How does a small helical protein grip a surface that mixes oily and charged chemistry? On this DUF5615 domain-containing protein from a Chloroflexota bacterium, methionines and aromatic rings lie alongside histidines, arginines and exposed loop backbone. The candidate is a 63-residue minibinder that meets the site mainly with its second and third helices. All structures and binding effects here are model predictions, and experiments might disagree.

Target sequence: MRRRPGRDRARLPGSSACIGLGQVRFLVDFNVGRAVADYLRQAGHDTVFVGDADPCMSDVEILLWAVREHRIVVTMDTDFGELVYHSGYPHSRVLLLRMPGARREMKIHIVGWILEHHAGDLPGHFCVFDAGVLRIR

Starting binder: SLQGAKETAFALITEIKKYTDDKELLSVLDAYHNFAKNSDDEEDVKSLIIQLIPTLERVIAEQ

The predicted pose of the binder on its target:
Amino acid sequence: MRRRPGRDRARLPGSSACIGLGQVRFLVDFNVGRAVADYLRQAGHDTVFVGDADPCMSDVEILLWAVREHRIVVTMDTDFGELVYHSGYPHSRVLLLRMPGARREMKIHIVGWILEHHAGDLPGHFCVFDAGVLRIR
Amino acid sequence: SLQGAKETAFALITEIKKYTDDKELLSVLDAYHNFAKNSDDEEDVKSLIIQLIPTLERVIAEQ
């Protein structure tokens, strides 16, 4: 029952070629939560979750990891956003969600909206979602 | 109640729409509306209400 010659799952010839176009890679900070990381992965984005590596990872370590691997940092930590903005490091690659009290489903819903409307705007930018507005810097 | 929370969220979304023609914000408000409409969890809708208040304050202040 092993082999079904007509059912090769890797048939889509463009799957490797399409990965490089418009594909955004993410690093999800611990305070955002695993559910957002899972959503991003299910949406087809290469995503790592800080909680799987080291939940105590410092903000500098997170930033260096994201730079090294060309990942967008998704965070809810305003202090992290200010660290990146004022550090003289490239502040590209950050999506700051200023959504105090938001539960996992709301975070997923807004991240989904951001991907639908602004995925191409996230690389190379410091983005802040606050009070219903996405600001791209 | 769940239905009461939904009605509050819808009323806030409607009120915010009176103060803005910003297509981006209108799109976010449609996403909020769909979230509330499809939710079966009162606490998720209450959390949305909390997110809507600063949005209303912002659009009023921008007048």

Below, residues numbered 98 and higher belong to the target, and the rest to the binder. Each trial modifies the incumbent, the best design so far.

Problem: On helix 2, E24 rests against the target's W113 and H118 and hydrogen-bonds to H118. What happens when E24K reverses its charge?

Solution: The variant is expected to be a weaker binder, and the starting design stays. No reliable binding arrangement emerges, but lysine cannot accept a hydrogen bond as glutamate can, which may matter beside H118.

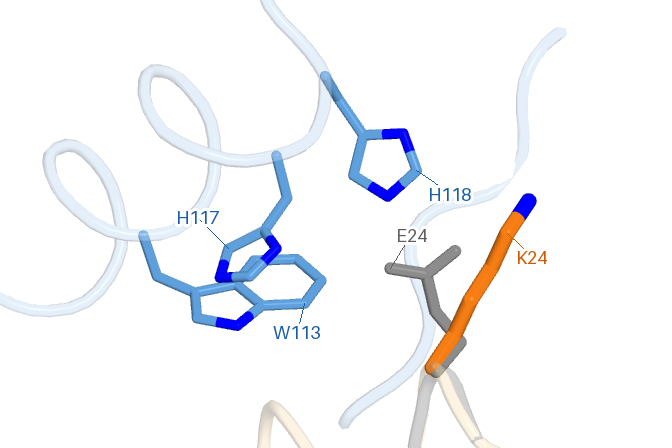
E24K near W113, H117 and H118, with the old side chain gray, the new one orange and target residues blue. Here and below, any dashes link polar atoms that lie close in one sampled model; some don't hold up in repeat predictions, and the text doesn't count them.

Problem: On helix 3, P54 grazes A131, while T55 hydrogen-bonds to its backbone. How do P54G and T55V fare together?

Solution: The pair is predicted to stabilize the complex and is carried forward. G54 remains peripheral, V55 lies against A131, and R58 now supplies a backbone hydrogen bond there, though S47 loses contact with R103. Neither substitution can be credited alone.

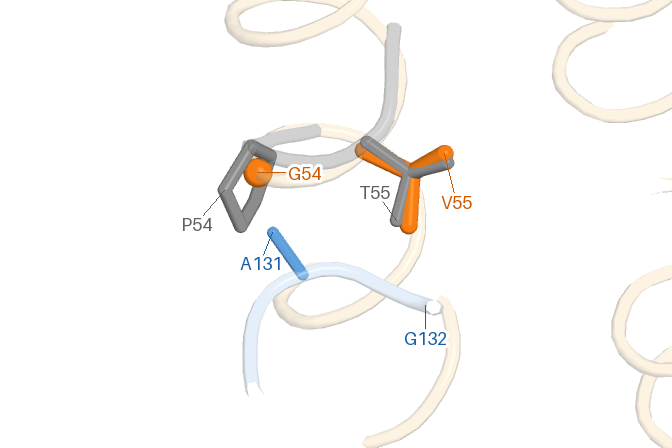
P54G and T55V beside the target's A131 and G132.

Problem: Q51, also on helix 3, touches M99 and hydrogen-bonds to the P100 backbone. What does the shorter amide of Q51N do?

Solution: It is expected to make a stronger binder, and becomes the incumbent. N51 retains those interactions and adds contact with M106, suggesting that a compact amide fits more snugly between the methionines.

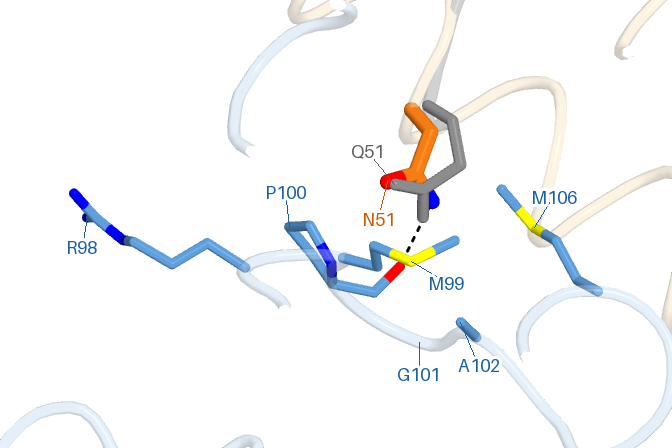
Q51N with the target's R98 through A102 and M106.

Problem: With N51 touching M99 and M106 and bonding to P100, what is the effect of N51K?

Solution: Severe destabilization is predicted, so asparagine stays. The variant cannot be placed with confidence. A long, charged side chain plausibly suits this partly oily niche poorly.

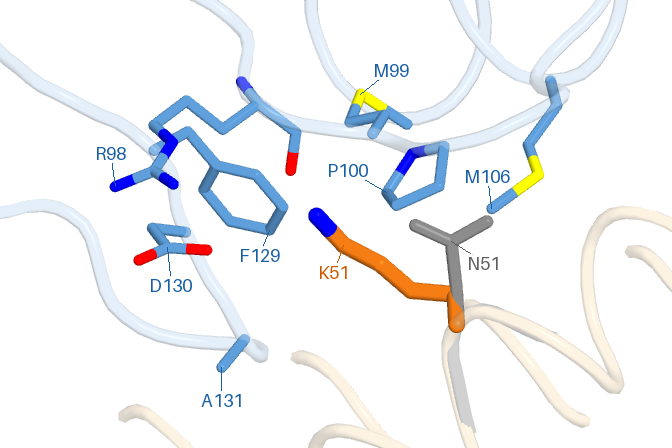
N51K overlaid on the earlier design's pose, near M99, P100, M106 and F129.

Problem: Back at E24, with its W113 contact and H118 hydrogen bond, how does the neutral E24N compare?

Solution: The incumbent holds, as this is expected to be a weaker binder. N24 only brushes both rings and loses the hydrogen bond. Taken with E24K, this suggests the position needs both glutamate's reach and its acceptor oxygens.

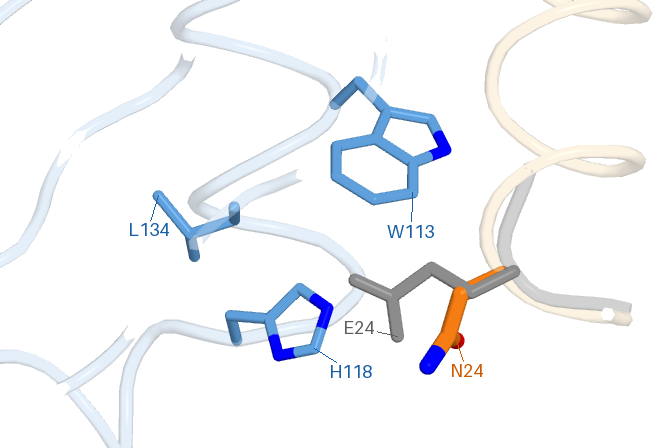
E24N near the target's W113, H118 and L134.

Problem: R58 on helix 3 touches A131 and V133 and hydrogen-bonds to the A131 backbone, but sits near the like-charged R135. What follows from R58W?

Solution: The substitution is predicted to destabilize the complex greatly and is dropped. W58 keeps only the A131 contact, and E24 comes away from W113. Arginine's interactions apparently outweigh any repulsion from R135.

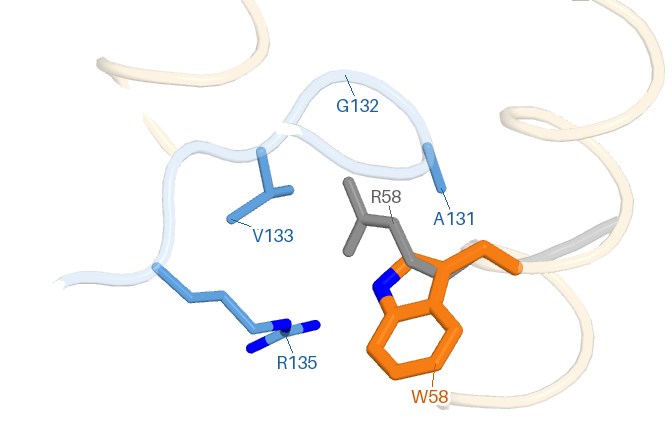
R58W beside the target's A131, G132, V133 and R135.

Problem: The ring of F35, on helix 2, lies against E105, M106 and H109. What does F35N do here?

Solution: A far weaker binder is expected, so F35 remains. There is no trustworthy pose to inspect, but a small amide probably cannot replace the broad nonpolar face covering this part of the target helix.

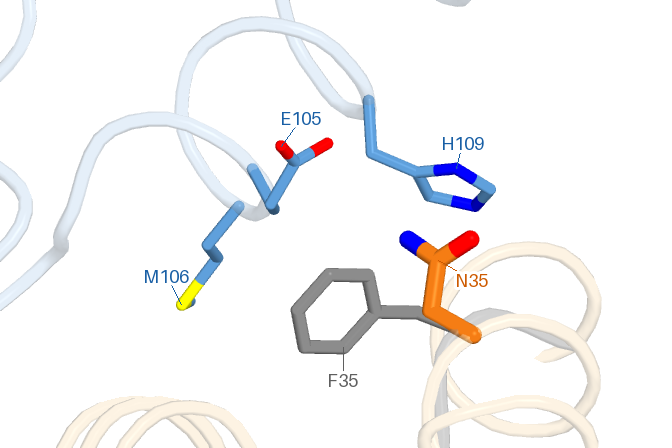
F35N superimposed on the earlier design's pose, with E105, M106 and H109.

Problem: On helix 3, D44 forms a salt bridge with R103, and L48 touches M106. What comes of combining D44E and L48M?

Solution: Together they are predicted to destabilize the complex sharply, and neither is kept. M48 still meets M106. E44 touches R103 and E105 and bonds to the backbone of E105 and M106, but this brings like charges together. Both the D41 and D44 salt bridges to R103 vanish, as does the S47 hydrogen bond to G101. That disruption is a plausible cause, though the substitutions are not tested separately.

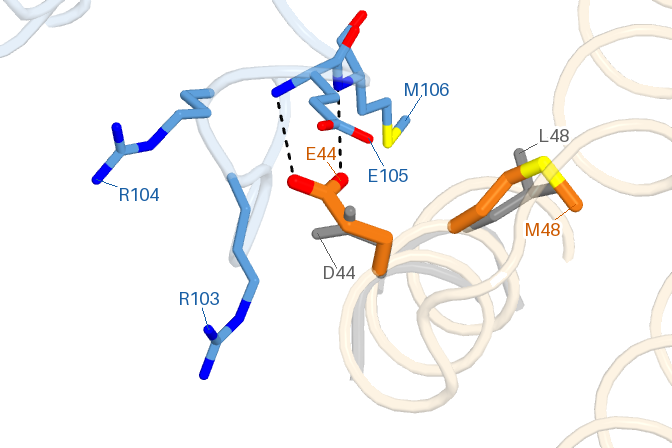
D44E and L48M with the target's R103, R104, E105 and M106.

Problem: D41, in the loop between the contacting helices, also pairs with R103. How does D41Q affect binding?

Solution: Predicted stability is essentially unchanged, and the incumbent stays. Q41 hardly reaches R103, so this salt bridge seems dispensable, perhaps because D44 can pair with the same arginine.

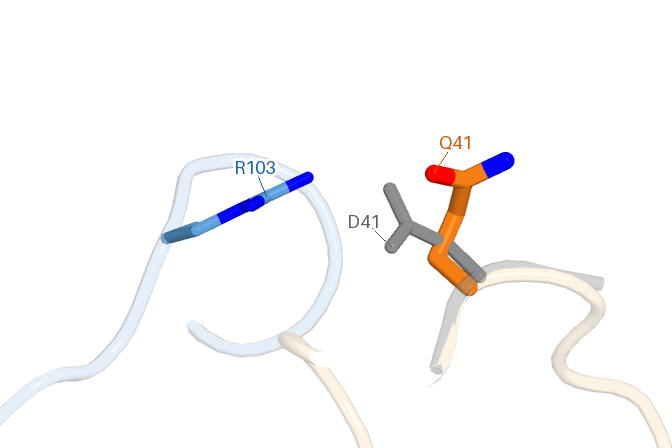
D41Q beside the target's R103.

Problem: L25 on helix 2 leans against G132. What is the result of trimming it with L25A?

Solution: This variant is expected to be a stronger binder and takes over as incumbent. A25 only skims G132, while Y32 gains contact with F129. Removing bulk may let the helix settle more comfortably.

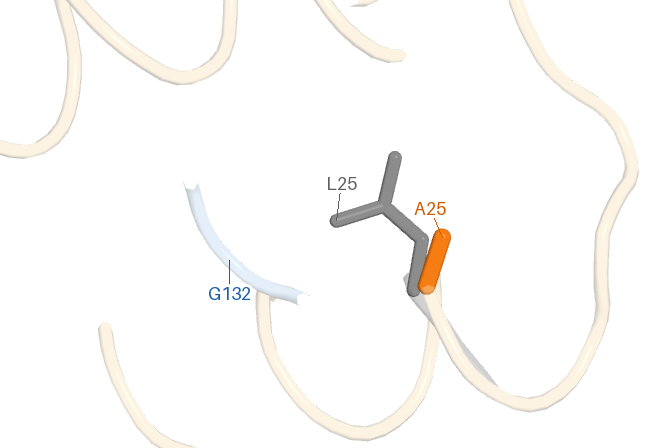
L25A next to the target's G132.

Problem: V55 rests on A131. What difference does the extra carbon of V55I make?

Solution: It is predicted to destabilize the complex, so valine stays. I55 touches G132 as well as A131, but Y32 loses F129. The larger side chain may crowd the target loop.

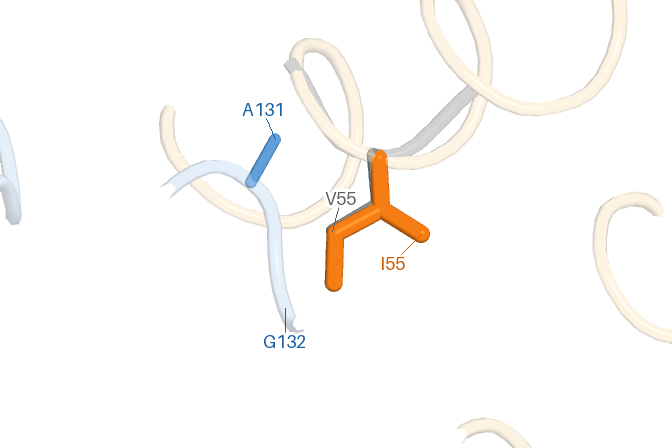
V55I with the target's A131 and G132.

Problem: A31 on helix 2 touches W113 and makes a backbone hydrogen bond to H109. How does A31L fare?

Solution: Stronger binding is expected, and L31 joins the incumbent. It nestles against H109, I110 and W113, probably filling nonpolar space that alanine leaves open. The backbone hydrogen bond and the Y32 contact with F129 both disappear, so neither seems essential.

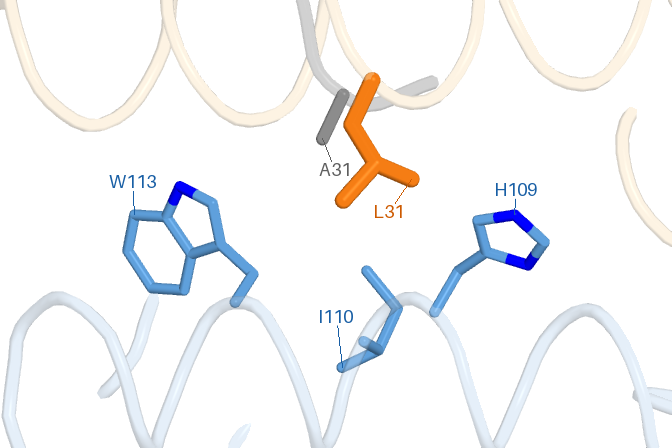
A31L among the target's H109, I110 and W113.

Problem: D44 touches and pairs with R103, while N51 contacts M99 and M106 and bonds to P100. What happens with D44Y plus N51L?

Solution: The combination is predicted to destabilize the complex and is set aside. Y44 lies against R103 and M106, and L51 against M99 and P100, but the salt bridge and hydrogen bond are gone. L31 also loses H109 and I110, and Y32 loses M106. Either substitution could be responsible.

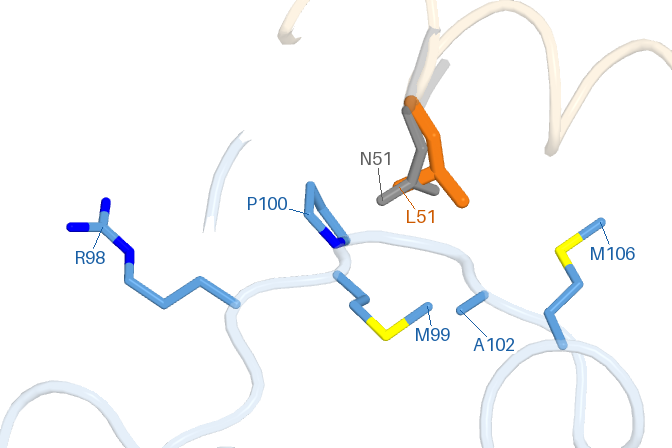
N51L near the target's R98, M99, P100, A102 and M106.

Problem: V55 offers A131 a small nonpolar surface. What does V55E change?

Solution: Expected binding is weaker, leaving the incumbent in place. Like isoleucine, E55 extends to G132 as well as A131. It may crowd the loop similarly, and its charge finds no partner.

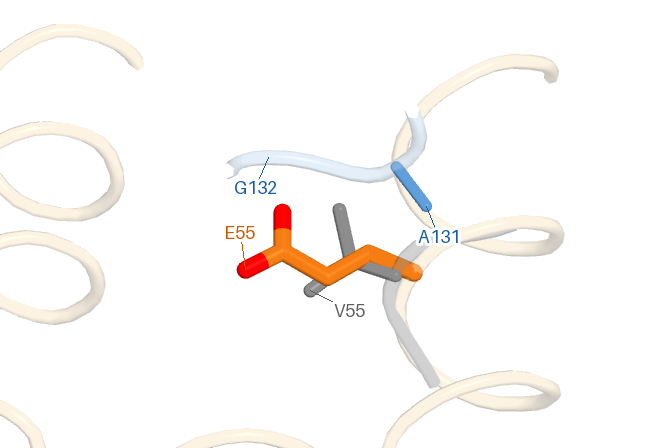
V55E beside the target's A131 and G132.

Problem: V28 on helix 2 sits among W113, F129 and G132. How does the site respond to V28Y?

Solution: A large destabilization is predicted, and V28 is retained. No dependable arrangement is found for the variant. Tyrosine is probably too big for the space between these rings and the loop.

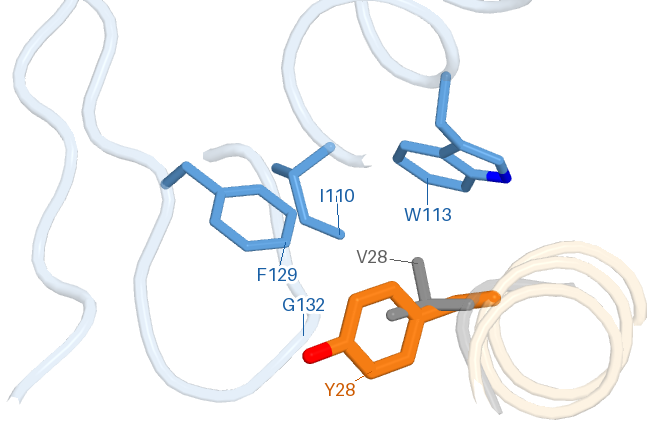
V28Y with the target's I110, W113, F129 and G132.

Problem: What happens when V55, still against A131, shrinks through V55A?

Solution: The variant is expected to bind about equally well, so the incumbent is unchanged. A55 makes only glancing contact with A131 and G132. Avoiding bulk here appears to matter more than valine's own contact.

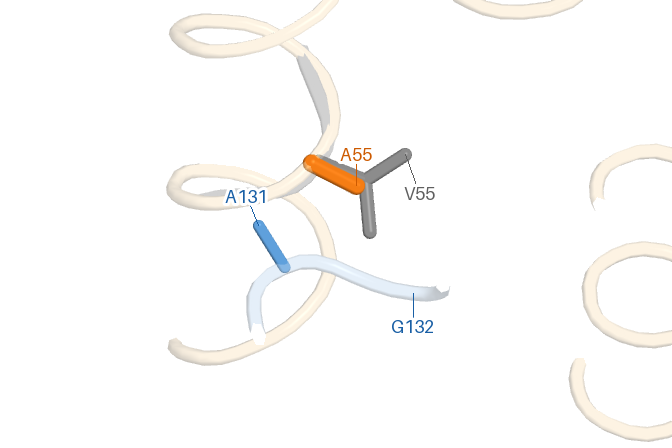
V55A near the target's A131 and G132.

Problem: L31 contacts H109, I110 and W113. What is the outcome of L31R?

Solution: This is expected to be a much weaker binder, and leucine stays. Its placement is too uncertain to read, but forcing a long, charged group into a patch that favors leucine is probably costly.

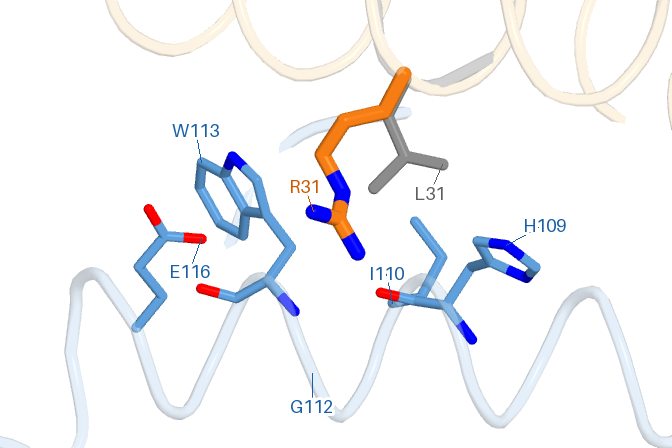
L31R laid over the earlier design's pose, with H109, I110, G112, W113 and E116.

The best design carries L25A, A31L, Q51N, P54G and T55V. It is expected to be a far stronger binder than the starting design, and its interface is modelled with confidence.

Final binder: SLQGAKETAFALITEIKKYTDDKEALSVLDLYHNFAKNSDDEEDVKSLIINLIGVLERVIAEQ

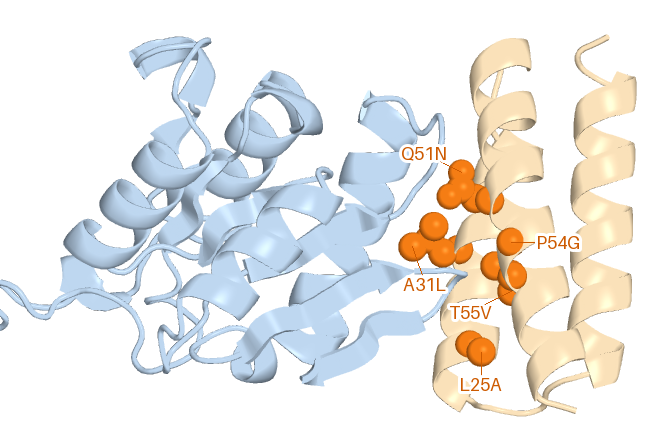
The final complex, with the target pale blue, the binder pale orange and side chains that differ from the start as orange spheres.

The predictions favor a nonpolar core sized to this target: compact V28 by W113 and F129, L31 against H109, I110 and W113, and aromatic F35 over M106 and H109. Y32 and L48 add contact with M106, though neither is tested alone. Beside the A131–G132 loop, small residues are preferred, with alanine at 25 and valine or alanine at 55.

Around that core, the predictions favor specific polar partners: glutamate at 24 for H118, asparagine at 51 for the P100 backbone, and arginine at 58 for the A131 backbone. D44 seems worth keeping opposite R103, although it changes only in paired trials, while the charge at 41 looks optional. They disfavor long positive side chains at 24, 31 and 51, bulky rings at 28 and 58, a small polar residue at 35, and side chains larger than valine at 55.